Reading an antibody interface on a DUF6968 domain

The starting design is an antibody Fv docked against a DUF6968 domain-containing protein from Acetobacteraceae. Nothing here is assayed: every structure and every effect on binding is a model's prediction.

Target: MDERADDVFATRTLEVDGVPCFHLRVFKPMPEDDGAYWRCRYVIEGPLTRHSGSQCGIDGMQALLHAIYILGVEAELSEENLTGRLSWDGQSKHFGFPPGDADPGRAEVIRLAQQSQSK

Starting design: VH: QVQLQQPGTDLVKPGASVKLSCKASGYNLDRFDMHWVKQRPGQGLEWIGNIHLYIGIVNQNEKFKNKATLTVDKSSSTAYMHLSSLTSEDSAVYYCAIGKTTLKYWGQGTTLTVSS VL: DIVMTQSQKFMSTSVGDRVSVTCKASQNVEDWVAWYQQKPGQSPKALIYSASTRQSGVPDRFTGSGSGTDFTLTISDVQSEDLTEYFCEQNIWDLSTFGGGTKLEIK

Computed backbone of the complex, before any changes:
Amino acid sequence: MDERADDVFATRTLEVDGVPCFHLRVFKPMPEDDGAYWRCRYVIEGPLTRHSGSQCGIDGMQALLHAIYILGVEAELSEENLTGRLSWDGQSKHFGFPPGDADPGRAEVIRLAQQSQSK
Amino acid sequence: QVQLQQPGTDLVKPGASVKLSCKASGYNLDRFDMHWVKQRPGQGLEWIGNIHLYIGIVNQNEKFKNKATLTVDKSSSTAYMHLSSLTSEDSAVYYCAIGKTTLKYWGQGTTLTVSS
Amino acid sequence: DIVMTQSQKFMSTSVGDRVSVTCKASQNVEDWVAWYQQKPGQSPKALIYSASTRQSGVPDRFTGSGSGTDFTLTISDVQSEDLTEYFCEQNIWDLSTFGGGTKLEIK
């Protein structure tokens, strides 16, 4: 099943065991309901991960940022990553997405903040 | 393997609210979405929405935005659906189902009866 | 909203036959289509995902095909346990909708 490369707005490819076969794609954010909100579609396709999703925002910028955030979270929670097989440009410390809950650095900051609030 | 447990029945009065639960058990649940599906007697399946079990982000059928509210308790791996302002049209079986690309694992459903 | 239409609510068939259940999407959904079987009093069971990929444990007689707007679930060598209800579902962009269902009945 070929991917729709001509519809894609931006991409990232990660390696699974060194093979560049984990693909993340975002599509151009589009207005919905006469501009009342915006939707940004995305696709994730890897050997063990396949998902077609979307995120909403108040404008195109917010919808895009939400989609990029979710892509980062989905990569970090992917079976490929949880089994230690996922890398970006040969390293596995981050995949170049904005920090999310599953990002080790962001997860540590969130954990410390939550610990402080529960006291 | 994932298992989903739902209460079998619930009986409520018109105008009331109800909170339906779906408890997930299994390995690596954080990567999945919990979906809710409505089926009226003798009718087809109607998708209500989903919620990400880790981050709690909701996608929802606009038809249900003023009827159903989806939440998750991550510590107990339990998803909830709150249905408000109940009418006889809300009498149905409500399934929870877990998956990403497809609804792979299904609960047995909760039969909700809205009756005076 | 993307509407999934199963134009035949009921279809008659016989054990051993080949039957095809159709589903049409109101928009291009690529191959983001799943098929479910539901027996009376039971939860739905996933048969096919990504339009043509058989779920683990599903017999080979179930075949999914199509892309874009036209989708087909084909059951070859129909068994008596297959005489039940089938739903298509599109799940593109996290906004799922189901078809209305098609019930297979004995001829």
């Amino acid at each position: 099943m070929d991917e729709r490369a001509d519809d894609v707005f931006a991409t990232r490819t990660l390696e699974v065991d060194g093979v560049p076969c984990f693909h993340l794609r975002v599509f151009k954010p589009m207005p919905e309901d006469d501009g009342a909100y915006w939707r940004c579609r995305y696709v994730i396709e890897g050997p063990l991960t396949r998902h077609s999703g979307s995120q909403c925002g108040i404008d195109g910028m917010q919808a895009l940022l939400h989609a990029i955030y979710i892509l980062g979270v989905e990569a970090e929670l992917s079976e490929e990553n949880l089994t230690g097989r996922l890398s970006w440009d040969g390293q596995s410390k981050h995949f170049g997405f904005p920090p999310g809950d599953a990002d080790p650095g962001r997860a540590e900051v969130i954990r410390l903040a939550q610990q402080s609030q529960s006291k | 393997q994932v298992q989903l447990q739902q209460p079998g029945t619930d009986l409520v009065k018109p105008g009331a609210s109800v909170k339906l639960s779906c408890k997930a058990s299994g390995y690596n649940l954080d990567r999945f979405d919990m979906h809710w599906v409505k089926q009226r007697p003798g009718q087809g399946l109607e998708w209500i929405g989903n919620i990400h079990l880790y981050i709690g982000i909701v996608n929802q059928n606009e038809k249900f935005k003023n009827k159903a509210t989806l939440t998750v308790d991550k510590s107990s791996s339990t998803a909830y659906m709150h249905l408000s302002s109940l009418t006889s049209e809300d009498s149905a079986v409500y399934y929870c189902a877990i998956g990403k690309t497809t609804l792979k694992y299904w609960g047995q459903g909760t039969t909700l009866t809205v009756s005076s | 909203d993307i509407v999934m239409t199963q134009s035949q609510k009921f279809m008659s068939t016989s054990v051993g036959d080949r039957v095809s259940v159709t589903c049409k999407a109101s928009q291009n959904v690529e191959d983001w289509v799943a098929w479910y079987q539901q027996k009376p009093g039971q939860s739905p069971k996933a048969l096919i995902y990504s339009a043509s990929t058989r779920q683990s444990g599903v017999p080979d007689r179930f075949t999914g095909s199509g892309s874009g707007t036209d989708f087909t679930l084909t059951i070859s060598d129909v068994q008596s346990e297959d005489l039940t209800e089938y739903f298509c579902e599109q799940n593109i962009w996290d906004l799922s909708t189901f078809g209305g269902g098609t019930k297979l009945e004995i001829k």

Residues are numbered sequentially along each chain. The light chain lies along a target strand. Light-chain Trp93 and Asp94 form backbone hydrogen bonds with target Ser52, Trp32 packs alongside, and Asp31 makes a salt bridge with target Arg50.

The heavy chain covers a helical surface. Its Tyr54, Ile55 and Ile57 pack against target Leu77, Val73 and Ile70 respectively. Heavy-chain Arg31 pairs with target Glu79, while His52 and Lys100 engage target Glu74. Each trial is compared with the parent, the best design so far.

Trial 1. I'd call light-chain D31I/W93Y a heavy loser for predicted binding. In CDR-L1, isoleucine cannot replace the salt bridge to target Arg50 and only grazes that residue. In CDR-L3, tyrosine gives up the tryptophan's contacts with target Phe27, Val43 and Ser52, reaching Arg4 and Arg39 as the pose shifts. Either change could be responsible, and the parent stays.

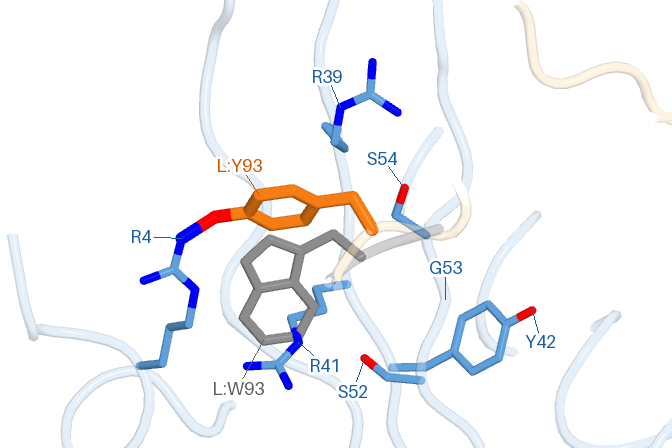
Light-chain W93Y near target Arg4, Arg39, Arg41 and Ser52, with the old side chain gray, the new one orange and target residues blue. Each close-up shows one of several predicted models, with close polar atoms joined by dashes; the description keeps to bonds found in a majority of the models.

Trial 2. If the binder is given heavy-chain Y54F and light-chain D94E, it is predicted to bind worse. Without its hydroxyl, the CDR-H2 ring moves from target Leu77 and Asp101 to Glu108, Val109 and Leu112. The longer Glu94 still hydrogen-bonds to target His51, but neighbouring light-chain Trp93 loses its backbone pairing with Ser52. Even conservative changes may disturb a close fit.

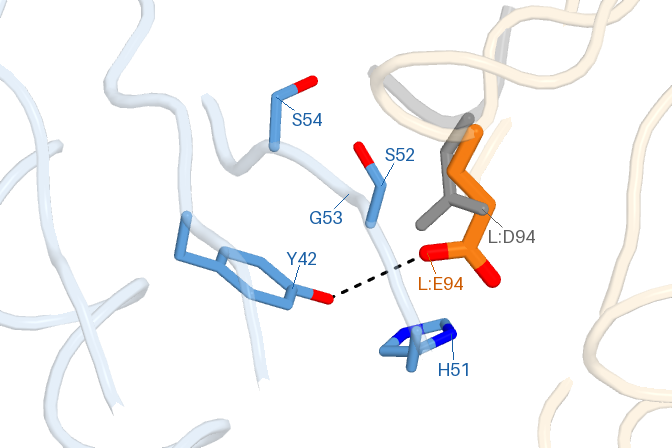
Light-chain D94E beside target Tyr42, His51, Ser52 and Gly53.

Trial 3. For heavy-chain R31Y with light-chain D31M, predicted affinity is sharply down. Each change removes a charge that serves a salt bridge, to target Glu79 and Arg50 respectively. That is a plausible cause, but the variant has no reliable placement from which to read new contacts.

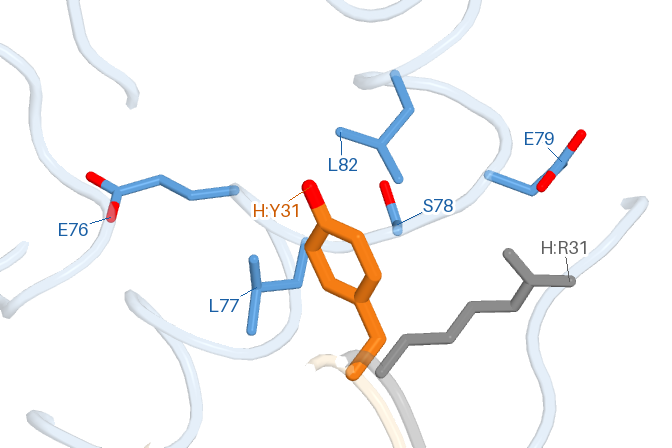
Heavy-chain R31Y, laid onto the parent's pose, near target Leu77 and Glu79.

Trial 4. After heavy-chain I57P and light-chain D94T, modelled binding deteriorates greatly. In the parent, Ile57 rests on target Ile70 and Asp94 hydrogen-bonds to target His51. Proline constrains the backbone, and threonine is branched and uncharged, so either might upset its loop. The docking is too uncertain to say which.

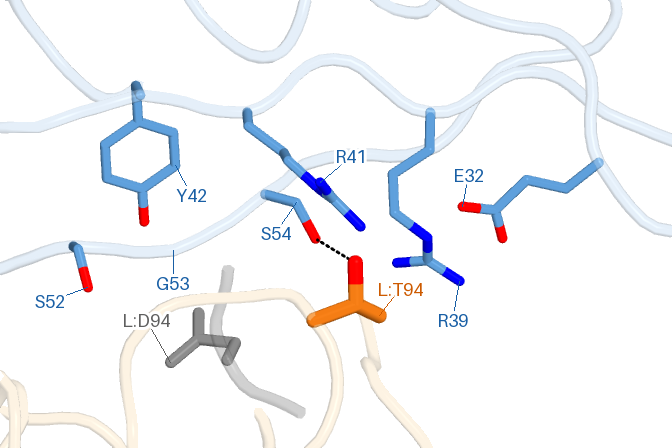
Light-chain D94T near target Tyr42, Ser52, Gly53 and Ser54.

Trial 5. If heavy-chain K100H goes ahead, the parent is expected to remain the better binder. In CDR-H3, Lys100 packs against target His51 and forms a salt bridge with Glu74. The shorter, mostly neutral histidine merely rests against Glu74. The pose shifts, and heavy-chain His52 loses its hydrogen bond to that glutamate too. In this setting, the new contacts elsewhere apparently do not compensate.

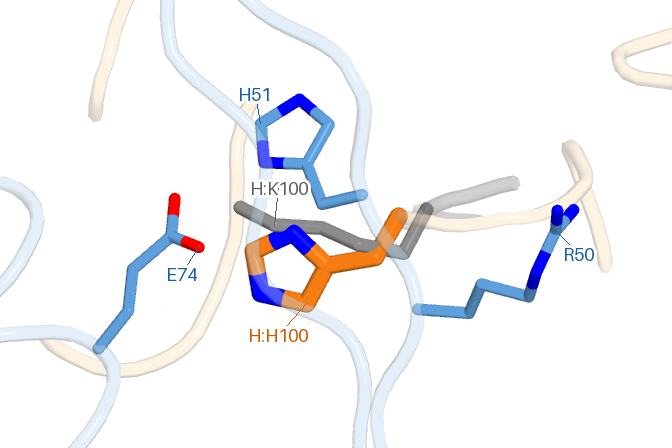
Heavy-chain K100H with target Arg50, His51 and Glu74.

Trial 6. Light-chain D31K/W32E is computed to bind much more weakly than the parent. Lys31 puts a positive charge where aspartate paired with target Arg50, and finds no lasting partner. Glu32 only brushes His51 and Ser52, whereas the tryptophan covered these along with Val43 and Arg50. The pose moves and the heavy-chain bridge to Glu79 also goes. Charge reversal and lost packing may both contribute.

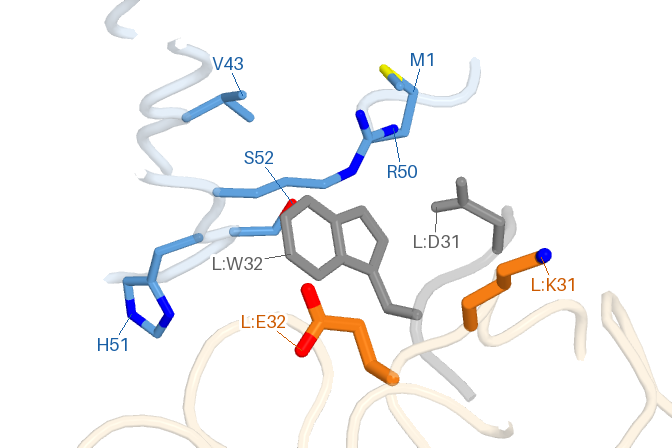
Light-chain D31K/W32E near target Val43, Arg50, His51 and Ser52.

Trial 7. I'd call light-chain W93H a major loser for modelled binding. The variant cannot be docked with confidence, but here the cost belongs to a single change. Trp93 spreads over target Phe27, Arg41, Val43 and Ser52 while its backbone bonds to the strand. A smaller, more polar ring probably cannot fill that surface and steady the loop.

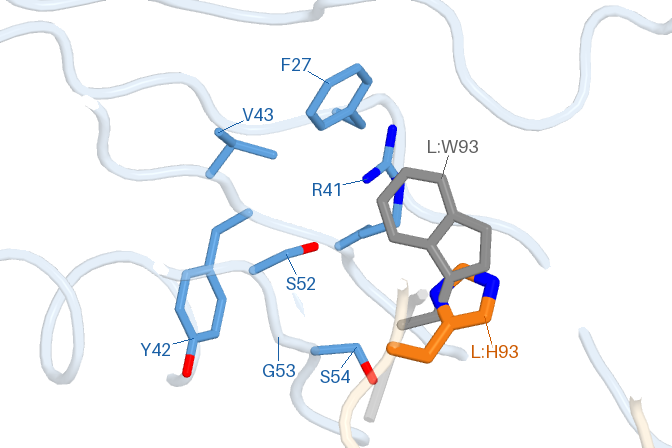
Light-chain W93H among target Phe27, Arg41, Val43 and Ser52.

Trial 8. Given heavy-chain H52L and light-chain I92L, the binder is expected to bind far worse. Leucine cannot reproduce the hydrogen bond from His52 to target Glu74. Ile92 scarcely meets target Ser52, although it directly precedes light-chain Trp93 and might influence its position. No dependable pose emerges, so both explanations remain guesses.

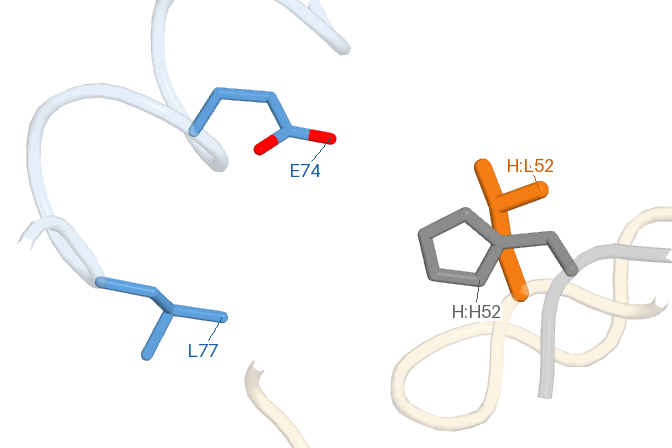
Heavy-chain H52L beside target Glu74 and Leu77.

Trial 9. With heavy-chain Y54L and light-chain D94Q, predicted affinity is down. Leu54 keeps target Leu77 and adds Val109 and Leu112, but leaves Asp101. Gln94 retains the hydrogen bond to target His51, yet both it and light-chain Trp93 lose backbone pairing with Ser52. As in trial 2, a longer residue at 94 accompanies poorer strand pairing, though position 54 changes both times as well.

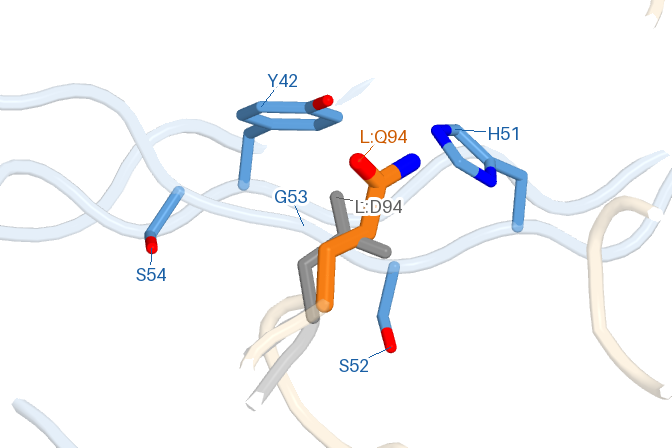
Light-chain D94Q beside target Tyr42, His51, Ser52 and Gly53.

Trial 10. After heavy-chain I57H and light-chain W32Y, computed binding deteriorates. His57 trades target Ile70 for a hydrogen bond to Gln55 and packing on His66. Tyr32 holds Arg50 and Ser52 but no longer covers Val43 or His51. As the pose shifts, heavy-chain Thr101 and light-chain Ser50 lose their hydrogen bonds to target Arg50. The new polar contacts seem a poor exchange, and the starting design is still the parent.

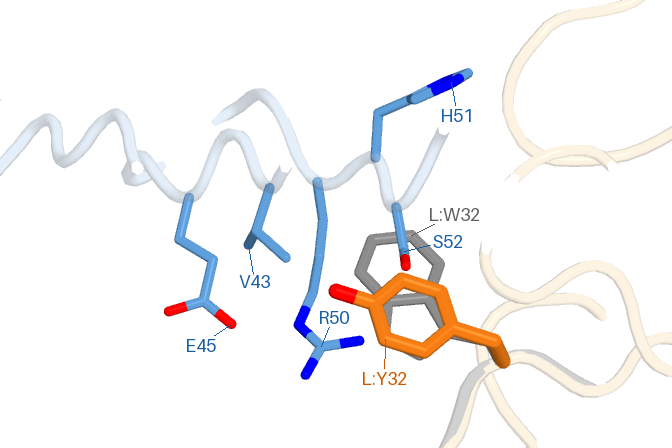
Light-chain W32Y near target Val43, Arg50, His51 and Ser52, with the parent laid onto the new pose.

Trial 11. If heavy-chain R31K goes ahead, the parent is predicted to be outperformed. In CDR-H1, lysine preserves the positive charge and the salt bridge to target Glu79, while the arginine's packing on Leu77 disappears. The contacts do not explain the gain, which comes from this change alone. The variant becomes the parent.

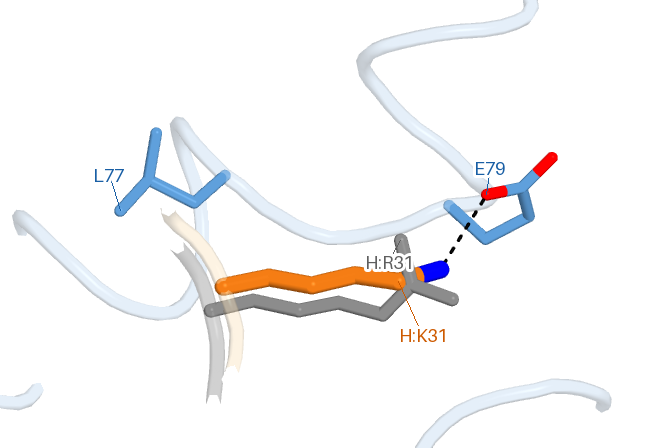
Heavy-chain R31K with target Leu77 and Glu79.

Trial 12. Heavy-chain I57L/T102L is computed to bind more strongly than the parent. Leu57 keeps target Ile70 and also reaches Gln55 and His66, perhaps because leucine branches farther from the backbone. Heavy-chain Asn59 gains hydrogen bonds to target Arg39 and the Ser54 backbone, though these also appear in losing variants. Position 102 has no persistent target contact before or after, but an indirect effect is possible. Both changes are carried forward.

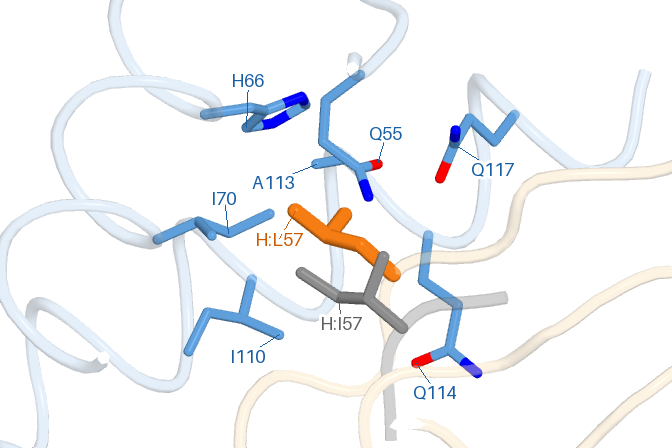
Heavy-chain I57L near target Gln55, His66 and Ile70.

Trial 13. I'd call heavy-chain I55L/K100H a winner for predicted binding. Leu55 keeps target Ile70 and exchanges Val73 and Ile110 for Tyr69. His100 packs against target His51 and gives up the Glu74 salt bridge. Meanwhile, heavy-chain Lys31 gains a hydrogen bond to the Leu77 backbone, and light-chain Asp94 gains one to Tyr42. K100H loses on its own in trial 5, so either its effect depends on the surrounding changes or Leu55 outweighs its cost. Both enter the parent.

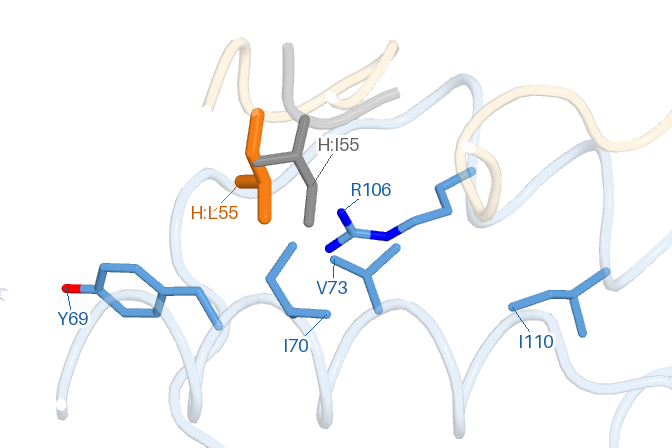
Heavy-chain I55L near target Tyr69, Ile70, Val73 and Ile110.

Trial 14. If the binder is given heavy-chain L55E and light-chain W93F, it is predicted to bind much worse. Glu55 brings a charge to a hydrophobic patch, losing target Tyr69 and only skimming Ile70. Phe93 keeps Phe27 and Arg41 but loses packing on Val43 and Ser52, along with backbone pairing to Ser54. The pose shifts, and either change may be to blame. The parent is retained.

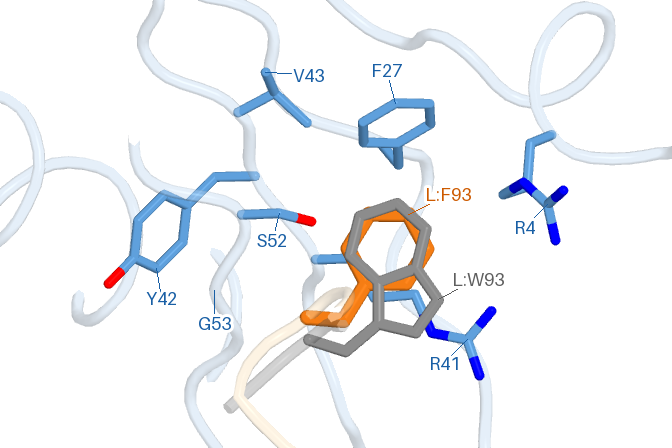
Light-chain W93F among target Phe27, Arg41, Val43 and Ser52.

The best design is that of trial 13, carrying heavy-chain R31K/I55L/I57L/K100H/T102L and the original light chain. It is predicted to bind far better than the start, with a confidently modelled interface.

Final design: VH: QVQLQQPGTDLVKPGASVKLSCKASGYNLDKFDMHWVKQRPGQGLEWIGNIHLYLGLVNQNEKFKNKATLTVDKSSSTAYMHLSSLTSEDSAVYYCAIGHTLLKYWGQGTTLTVSS VL: DIVMTQSQKFMSTSVGDRVSVTCKASQNVEDWVAWYQQKPGQSPKALIYSASTRQSGVPDRFTGSGSGTDFTLTISDVQSEDLTEYFCEQNIWDLSTFGGGTKLEIK

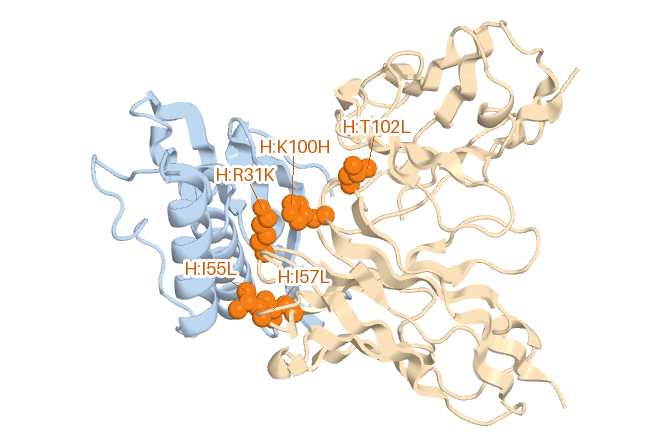
The whole final complex, with the target pale blue, the binder pale orange and side chains that differ from the start as orange spheres.

Along the target's strand, the predictions favor large aromatic side chains and intact backbone pairing. Light-chain Trp93 has the clearest support, with Trp32 covering target Arg50 to Ser52, Asp31 countering Arg50, and the short Asp94 bonding to Tyr42 and His51. Evidence for those last three comes only from combined changes.

On the helical surface, the predictions favor leucines at heavy-chain 55 and 57 around target Ile70, and lysine at heavy-chain 31 facing Glu79. Heavy-chain His52 and Tyr54 remain, packing on Ile70 and Val73. A salt bridge to Glu74 is dispensable in the final setting, although removing it from the starting design is unfavorable.

The changes to be wary of are smaller rings in place of the light-chain tryptophans, loss of the charges facing Arg50 and Glu79, longer side chains at light-chain 94, and polar residues or proline beside Ile70.